The target is a DUF1492 domain-containing protein from Clostridium. The site addressed here is a mostly helical surface bordered by loops, and the binder is a 66-residue minibinder. All structures and changes in binding described below are computed, with none measured in an experiment.

Target sequence: MDYVKEAENYLRSYNDLTSSVDNLKREISEINAELACIKNTDYSGMPHGSGSRLPDDILVNKLYRKQKAIEELKKTSRAINRIDYVLKKLSEGEGNEKHEKVLRLFYIEGARGQALEEALECSERHCYRLKGIAIRRLAVQLFGIKGLGE

Starting binder: HHLTEEERQEIIQWYIIRYKMLKGIREDELAKVLAEGSDEEDQKYIALYRKQIAMYQAKIDELRAQ

Folding the sequences together gives this model.
Amino acid sequence: MDYVKEAENYLRSYNDLTSSVDNLKREISEINAELACIKNTDYSGMPHGSGSRLPDDILVNKLYRKQKAIEELKKTSRAINRIDYVLKKLSEGEGNEKHEKVLRLFYIEGARGQALEEALECSERHCYRLKGIAIRRLAVQLFGIKGLGE
Amino acid sequence: HHLTEEERQEIIQWYIIRYKMLKGIREDELAKVLAEGSDEEDQKYIALYRKQIAMYQAKIDELRAQ
């Protein structure tokens, strides 16, 4: 198994997760606005004889959609928090201080060349050495610690 | 709940393997820096990698003494 490749894929998922959080928050906000409209509607003047699907079915459907979006938001947020935690751990220890930063810049922000060198304050050669060490350390942390967190 | 001696030794071996892997990462990079150049920035990293290698070896030795 190519554990370095898997560690790279782990980091590449970060932007998809943050985009999903933004979309889920927007969906929940939209549902909340729809629910507020239902609460403010005056049903006293509505015609009788409406099917039993109104407005109870509408309300139940919106609450169900909201519940599902909240559950997915929690799962997605936990996945983001785990990535953030794992990356934070990489910068622990003498000589490791730039490891989180290089991985975020390279894999999450897509920084290359001069932008990478300026942010890390080192030559291009050493930026890529830092990245090489940091991604291998991430692979060890993700795959070499199975059974250690009991 | 108490760990058996077998379970305790298995955990120790997992930590030894982890430290060996971390040590190996620095050994690989040290070999590259020694082969590629020796400017002042390279010398800083050579010293750092040697220090980290020694630290990981000391952790391995400590675990093996248990």
């Amino acid at each position: 198994m190519d554990y370095v490749k898997e560690a790279e894929n782990y980091l590449r998922s970060y932007n998809d997760l943050t985009s999903s959080v933004d979309n889920l928050k927007r969906e929940i906000s939209e549902i909340n606005a729809e629910l507020a409209c239902i609460k403010n509607t005056d049903y006293s003047g509505m015609p009788h004889g409406s099917g039993s699907r109104l407005p109870d079915d509408i309300l139940v459907n919106k609450l169900y959609r909201k519940q599902k979006a909240i559950e997915e938001l929690k799962k997605t947020s936990r996945a983001i928090n785990r990535i953030d935690y794992v990356l934070k751990k990489l910068s622990e220890g003498e000589g490791n201080e730039k490891h989180e930063k290089v991985l975020r810049l390279f894999y999450i922000e897509g920084a290359r060349g001069q932008a990478l060198e300026e942010a890390l304050e080192c030559s291009e050669r050493h930026c890529y050495r830092l990245k090489g060490i940091a991604i291998r350390r991430l692979a060890v942390q993700l795959f070499g610690i199975k059974g250690l967190g009991e | 709940h108490h760990l058996t001696e077998e379970e305790r030794q298995e955990i120790i071996q997992w930590y030894i393997i982890r430290y060996k892997m971390l040590k190996g990462i620095r050994e690989d990079e040290l070999a590259k820096v020694l082969a590629e150049g020796s400017d002042e920035e390279d010398q800083k990293y050579i010293a750092l990698y040697r220090k980290q290698i020694a630290m990981y070896q000391a952790k391995i030795d400590e675990l093996r003494a248990q």

The site runs from the target's Ser123 past Arg125, His126, Arg129, Ile133, Arg136 and Arg137 to Val140, Ile145 and Leu148, with the Glu94–Asn96 loop alongside. The binder meets it with two helices and their connecting loop. Every mutation is made in the binder, on the baseline: the best design so far, initially the starting sequence.

## Round 1

Problem: What happens when p.Glu29Trp + p.Glu41Gln removes an acid from each helix?

Solution: The pair is predicted to be severely damaging. In the baseline, binder Glu29 forms a salt bridge with target Arg129, and binder Glu41 hydrogen-bonds to target Ser123. The mutant cannot be placed reliably on the target, so there are no new contacts to interpret. The baseline stays.

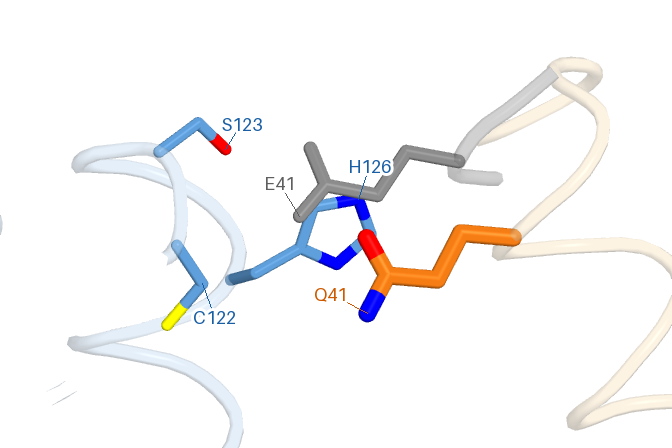
The p.Glu41Gln mutation, with the old side chain in gray, the new one in orange, and target Cys122, Ser123 and His126 in blue. Only one of the repeated predictions is pictured each time, with dashes for its possible hydrogen bonds; the text follows the consensus of the predictions, so the two can differ.

## Round 2

Problem: How does an aromatic ring fare in the second helix, with p.Glu41Tyr?

Solution: Predicted affinity decreases. Tyrosine still rests against target His126 but lacks the glutamate's hydrogen bond to target Ser123, a plausible cause. Binder Arg26 and Val33 also lose their packing against target Ile133 and Arg129, respectively. The mutation is dropped.

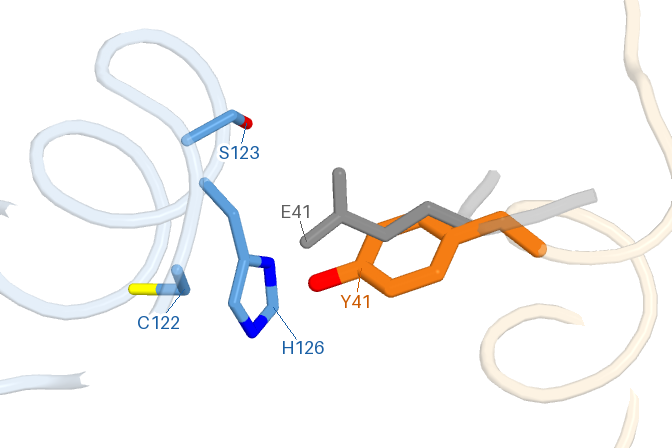
The p.Glu41Tyr mutation beside target Cys122, Ser123 and His126.

## Round 3

Problem: What does p.Glu41Gln do by itself?

Solution: It is predicted to diminish binding and is not kept. Glutamine has glutamate's shape without its charge, and it hydrogen-bonds to target His126 instead of Ser123. As with tyrosine, losing the acid and its serine contact may be the cost. The decline is smaller than in round 1, which suggests that binder Trp29 added to the damage there.

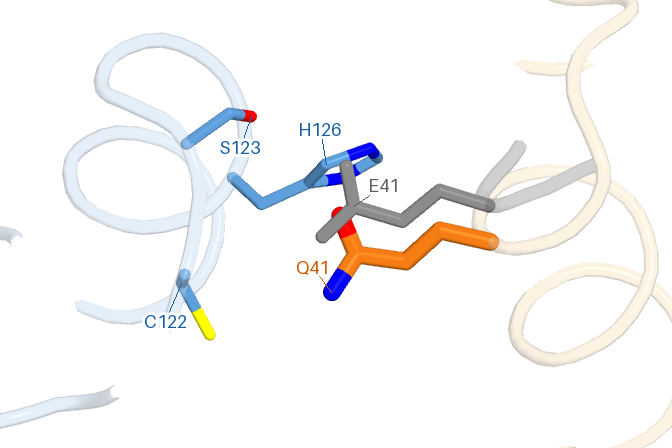
The p.Glu41Gln mutation near target Cys122, Ser123 and His126.

## Round 4

Problem: What follows when p.Arg26Tyr exchanges a positive charge for a ring in the first helix?

Solution: Predicted affinity increases, and this design becomes the baseline. Both side chains hydrogen-bond to target Asn96 and lie against Ile133, but arginine also puts its charge near target Arg137. Tyrosine probably helps by preserving the useful contacts without that repulsion. The gain comes even though binder Gln52 loses its own hydrogen bond to target Asn96.

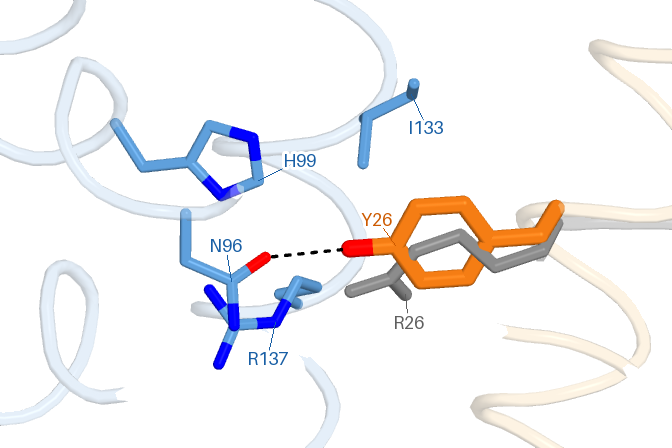
The p.Arg26Tyr mutation among target Asn96, His99, Ile133 and Arg137.

## Round 5

Problem: How does the new baseline respond to p.Glu29Arg + p.Glu41Gln?

Solution: Predicted affinity decreases sharply, and the pair is discarded. No dependable bound arrangement emerges. Arginine replaces the acid that pairs with target Arg129, so attraction may turn into repulsion. However, p.Glu41Gln is already unfavorable in the starting design, and the blame cannot go to the charge reversal alone.

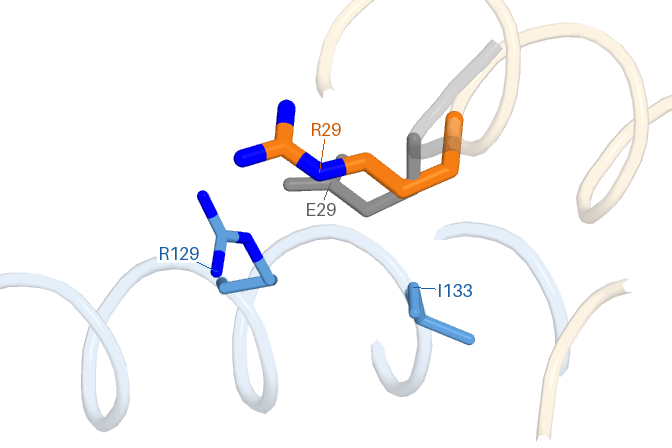
The p.Glu29Arg mutation with target Arg129 and Ile133.

## Round 6

Problem: What comes of enlarging one hydrophobic side chain and shrinking another, with p.Ile25Phe + p.Leu48Val?

Solution: The combination is predicted to diminish binding greatly and is rejected. Binder Ile25 sits against target Ile133, Arg136 and Arg137. Phenylalanine keeps the arginines but leaves Ile133 for Val140 and Leu148, while binder Glu29 loses its salt bridge to target Arg129. Valine touches target Gly95 just as leucine does. The bulky ring may disturb the central fit, although neither mutation is tested alone.

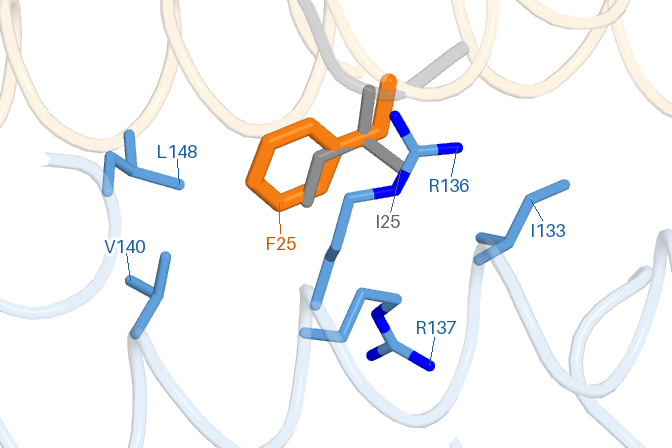
The p.Ile25Phe mutation among target Ile133, Arg136, Arg137, Val140 and Leu148.

## Round 7

Problem: Does p.Glu29Gln + p.Glu36Arg, which makes the first helix more positive, change binding?

Solution: The pair is predicted to be damaging, so the baseline stands. Glutamine stays against target Arg129 and Ile133 but cannot form the salt bridge. At binder position 36, an acid paired with target Arg129 gives way to a positive charge near both Arg125 and Arg129. Lost attraction and added repulsion are likely reasons, in unknown proportions.

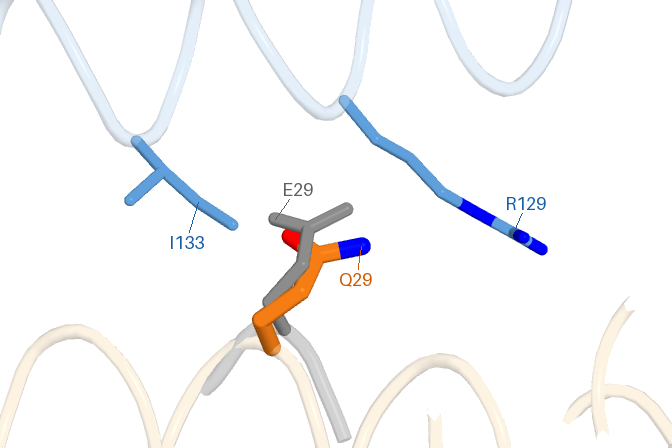
The p.Glu29Gln mutation beside target Arg129 and Ile133.

## Round 8

Problem: What is the effect of changing an aromatic residue in each helix, with p.Trp14Lys + p.Tyr45Phe?

Solution: The pair is predicted to be tolerated, with no clear gain, and is not adopted. Lysine takes over tryptophan's contact with target Ile145, presumably through its hydrocarbon stem. Phenylalanine meets target His126 as tyrosine does, suggesting that the hydroxyl matters little here.

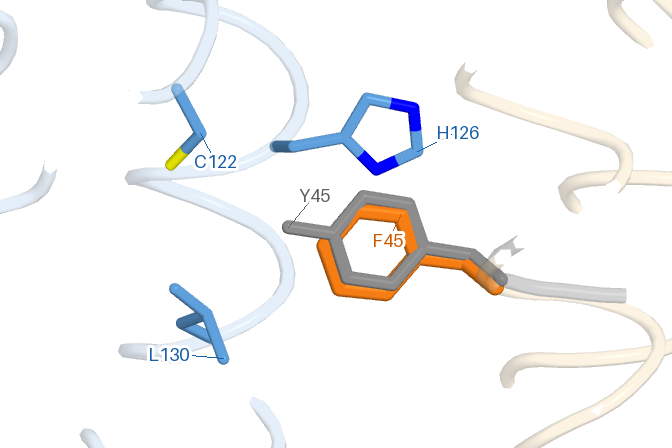
The p.Tyr45Phe mutation with target Cys122, His126 and Leu130.

## Round 9

Problem: What does the charge reversal p.Lys32Glu do in the first helix?

Solution: Predicted affinity is essentially unchanged, and the baseline keeps its lysine. That residue has no lasting contact with the target, and glutamate only grazes target Arg129. A complementary charge nearby seems to add little unless it actually engages its partner.

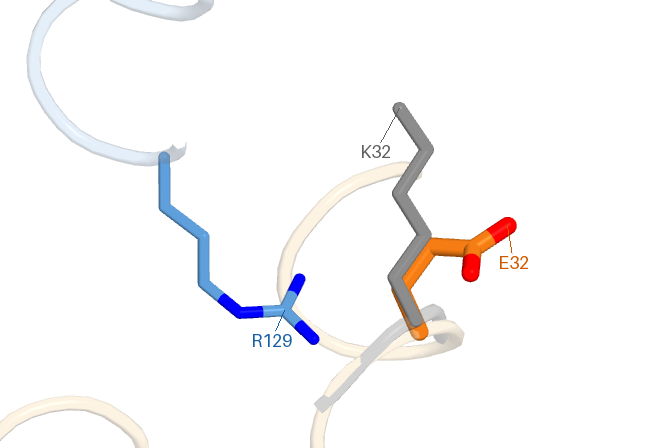
The p.Lys32Glu mutation near target Arg129.

## Round 10

Problem: How does p.Asp39Ser, in the binder's connecting loop, affect the design?

Solution: It is predicted to be neutral and is not carried forward. Although the aspartate pairs with target Arg125 in the starting model, it holds no consistent contact in the current baseline. Serine merely brushes that arginine, so little appears to be lost or gained.

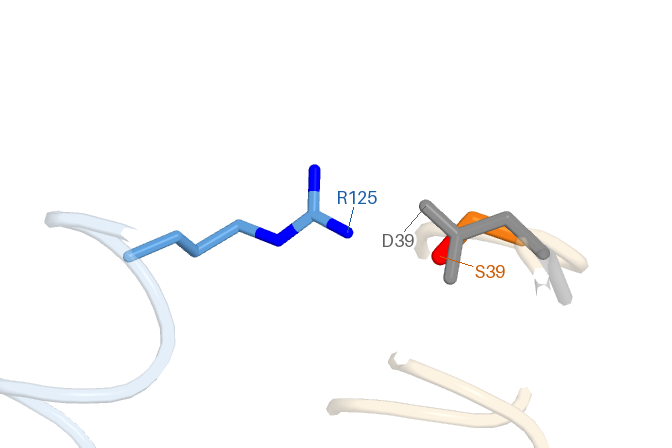
The p.Asp39Ser mutation near target Arg125.

## Round 11

Problem: What happens when p.Met21Gln puts a polar side chain of similar length in the first helix?

Solution: Predicted affinity decreases, so methionine stays. It nestles against target Val140, Gly144, Gly147 and Leu148. Glutamine touches target Val140 and Ile145 and adds hydrogen bonds to the backbone of Gly144 and Ile145. An amide must shed water to enter a nonpolar patch, and the new bonds may not repay that cost.

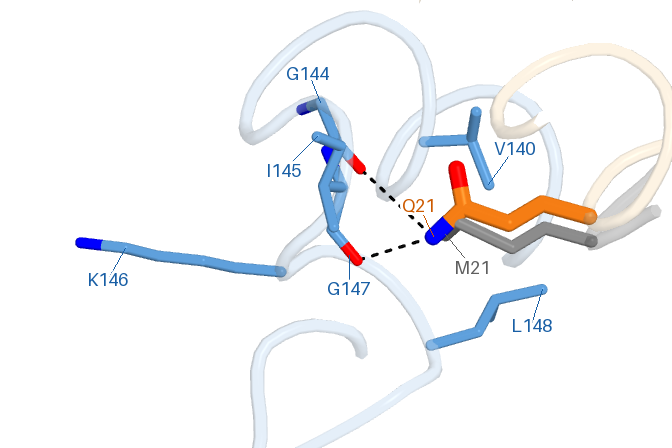
The p.Met21Gln mutation with target Val140 and the stretch from Gly144 to Leu148.

## Round 12

Problem: How does glutamine fare one position along, with p.Leu22Gln?

Solution: The mutation is predicted to diminish binding and is set aside. Leucine's contact with target Val140 is replaced by a hydrogen bond to target Arg137, and binder Arg18 also loses touch with the valine. Nonpolar cover for Val140 appears to be worth more than the polar contact gained.

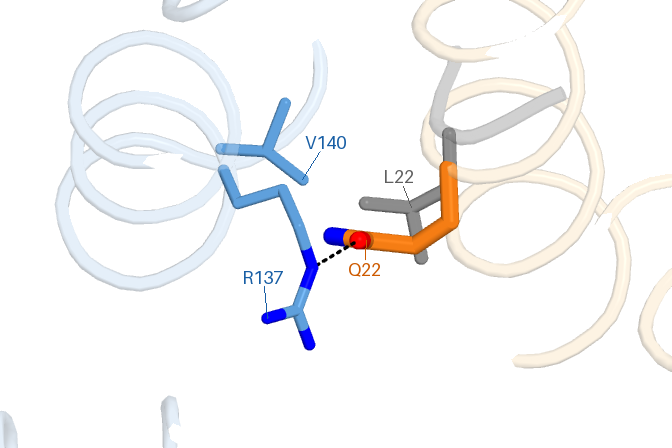
The p.Leu22Gln mutation beside target Arg137 and Val140.

## Round 13

Problem: What results from p.Tyr49Asn in the second helix?

Solution: It is predicted to be damaging, and tyrosine is retained. The ring reaches target Ile133, whereas the shorter, polar asparagine scarcely does. Binder Tyr45 gains packing against target Arg129 as binder Glu29 loses it. The likeliest cost is poorer coverage of the hydrophobic isoleucine.

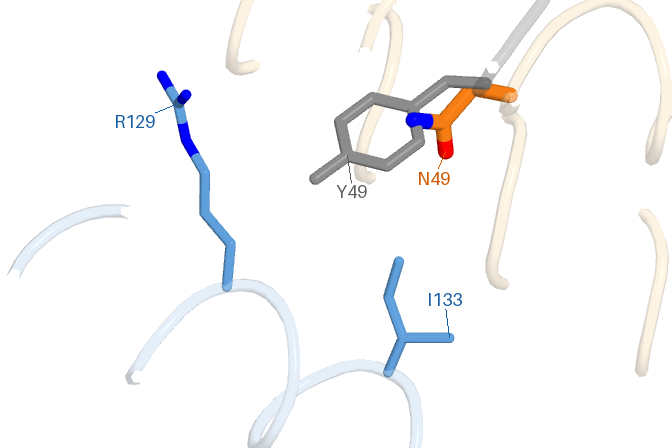
The p.Tyr49Asn mutation with target Arg129 and Ile133.

## Round 14

Problem: What happens when p.Glu29Ala + p.Lys32Glu moves an acid about one turn along the first helix?

Solution: The pair is predicted to boost binding, and both mutations join the baseline. Alanine keeps the packing against target Arg129 and Ile133, while binder Glu32 takes over the salt bridge to Arg129. Binder Val33 and Glu41 gain packing against target His126 and Ser123, respectively, although binder Asp42 loses its bridge to Arg129.

Because p.Lys32Glu alone makes no clear difference in round 9, the gain appears to need alanine, which may leave room for the arginine to meet its new partner. Alanine is not tested alone, so its independent effect is unknown.

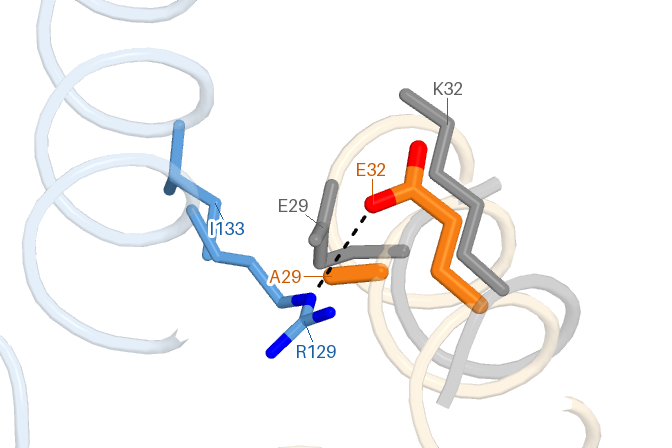
The p.Glu29Ala + p.Lys32Glu mutations beside target Arg129 and Ile133.

## Round 15

Problem: How does the design respond to p.Ile25Gln + p.Glu41Leu, which makes one position polar and another nonpolar?

Solution: The pair is predicted to be highly damaging and is abandoned. The binder no longer has a trustworthy position on the target. Glutamine replaces a hydrophobic contact with target Ile133, and leucine cannot reproduce glutamate's hydrogen bonds to the side chain and backbone of target Ser123. Either loss, or both, could be responsible.

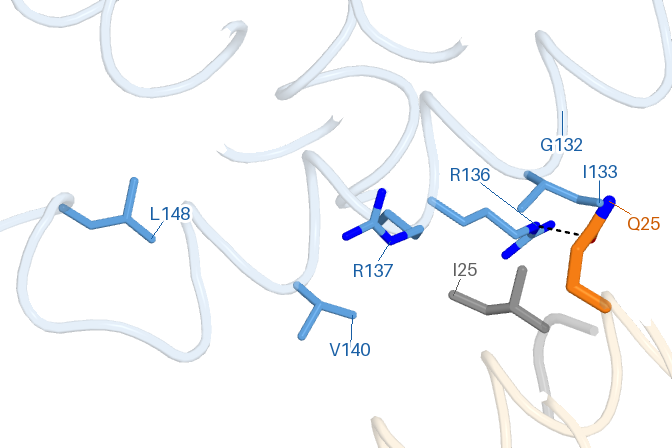
The p.Ile25Gln mutation among target Gly132, Ile133, Arg136, Arg137, Val140 and Leu148.

## Round 16

Problem: What does p.Gln52Met do in the second helix?

Solution: Predicted affinity stays about level, and the baseline is unchanged. Glutamine hydrogen-bonds to the backbone of target Glu94, while methionine only skims the Glu94–Asn96 loop. That bond may be worth little, or its loss may be offset as binder Arg18 regains contact with target Val140.

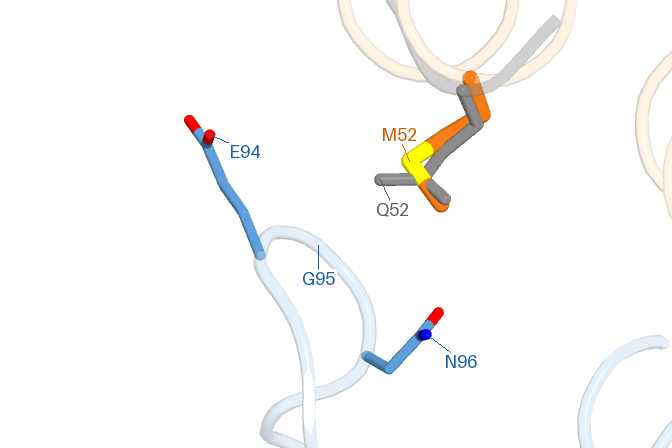
The p.Gln52Met mutation beside target Glu94, Gly95 and Asn96.

## Round 17

Problem: Does exchanging one basic residue for another matter, with p.Lys51Arg in the second helix?

Solution: The exchange is predicted to be tolerated without benefit, so lysine stays. Arginine loses lysine's packing against target Glu94 but preserves the salt bridge, suggesting that either positive side chain serves.

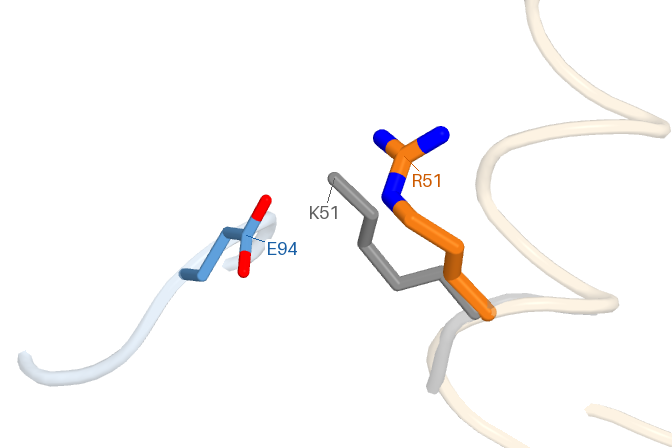
The p.Lys51Arg mutation with target Glu94.

## Round 18

Problem: What follows when p.Trp14Ala trims a large ring in the first helix to a methyl group?

Solution: Predicted affinity hardly moves, and the mutation is not adopted. Tryptophan leans on target Ile145, which alanine only just reaches. Together with round 8, this suggests that the ring contributes little despite its size.

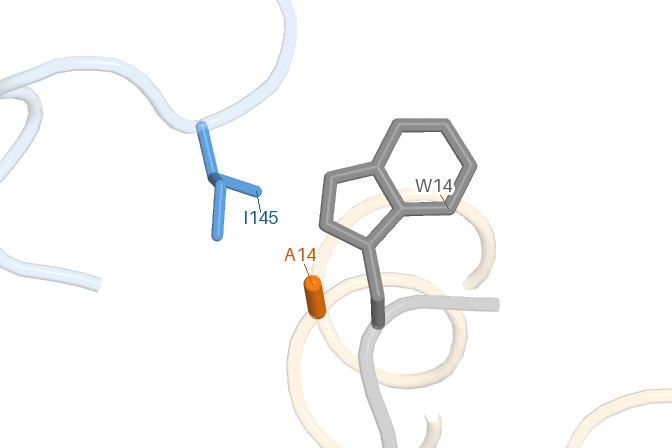
The p.Trp14Ala mutation near target Ile145.

## The resulting design

The best design is the baseline from round 14, carrying p.Arg26Tyr + p.Glu29Ala + p.Lys32Glu. It is predicted to bind far better than the starting design, and its interface is modelled with confidence.

Final binder: HHLTEEERQEIIQWYIIRYKMLKGIYEDALAEVLAEGSDEEDQKYIALYRKQIAMYQAKIDELRAQ

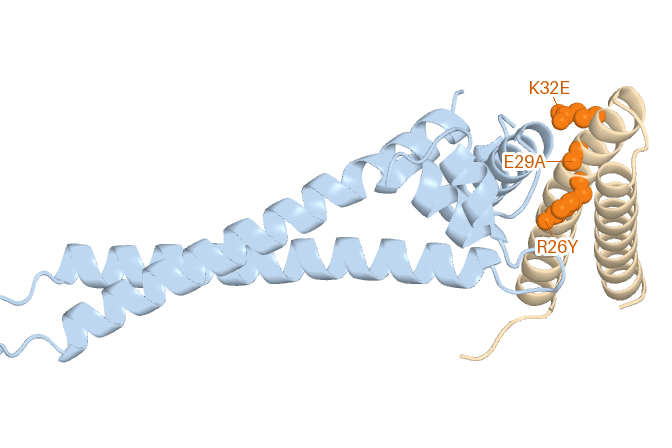
The whole final complex, with the target in pale blue, the binder in pale orange and the side chains that differ from the start as orange spheres.

## What this target wants from a binder

The predictions favor a hydrophobic center. Binder Met21 and Leu22 cover the patch around target Val140, while binder Ile25 and Tyr49 cover target Ile133. Polar amides at binder positions 21, 22 and 49 lower predicted affinity, even where they add hydrogen bonds. Isoleucine looks safest at position 25, though that evidence comes only from paired mutations. At position 26, tyrosine is favored over arginine, reaching target Asn96 without bringing a positive charge to Arg137.

Around this center, the predictions favor well-placed acids. In the final model, binder Asp28 pairs with target Arg136, and binder Glu32, Glu36, Asp39 and Asp42 engage the patch formed by target Arg125 and Arg129. Binder Glu32 is predicted to be advantageous in combination with a small Ala29. Binder Glu41, hydrogen-bonded to target Ser123, is preferred to every replacement tried. Binder positions 14, 39, 45, 51 and 52 accept the substitutions tested with little predicted change.

The predictions argue against positive charges facing the target's arginines, against polar groups replacing the hydrophobic contacts, and against giving up the acid at binder position 41. More tentatively, they also argue against bulky side chains at binder positions 25 and 29.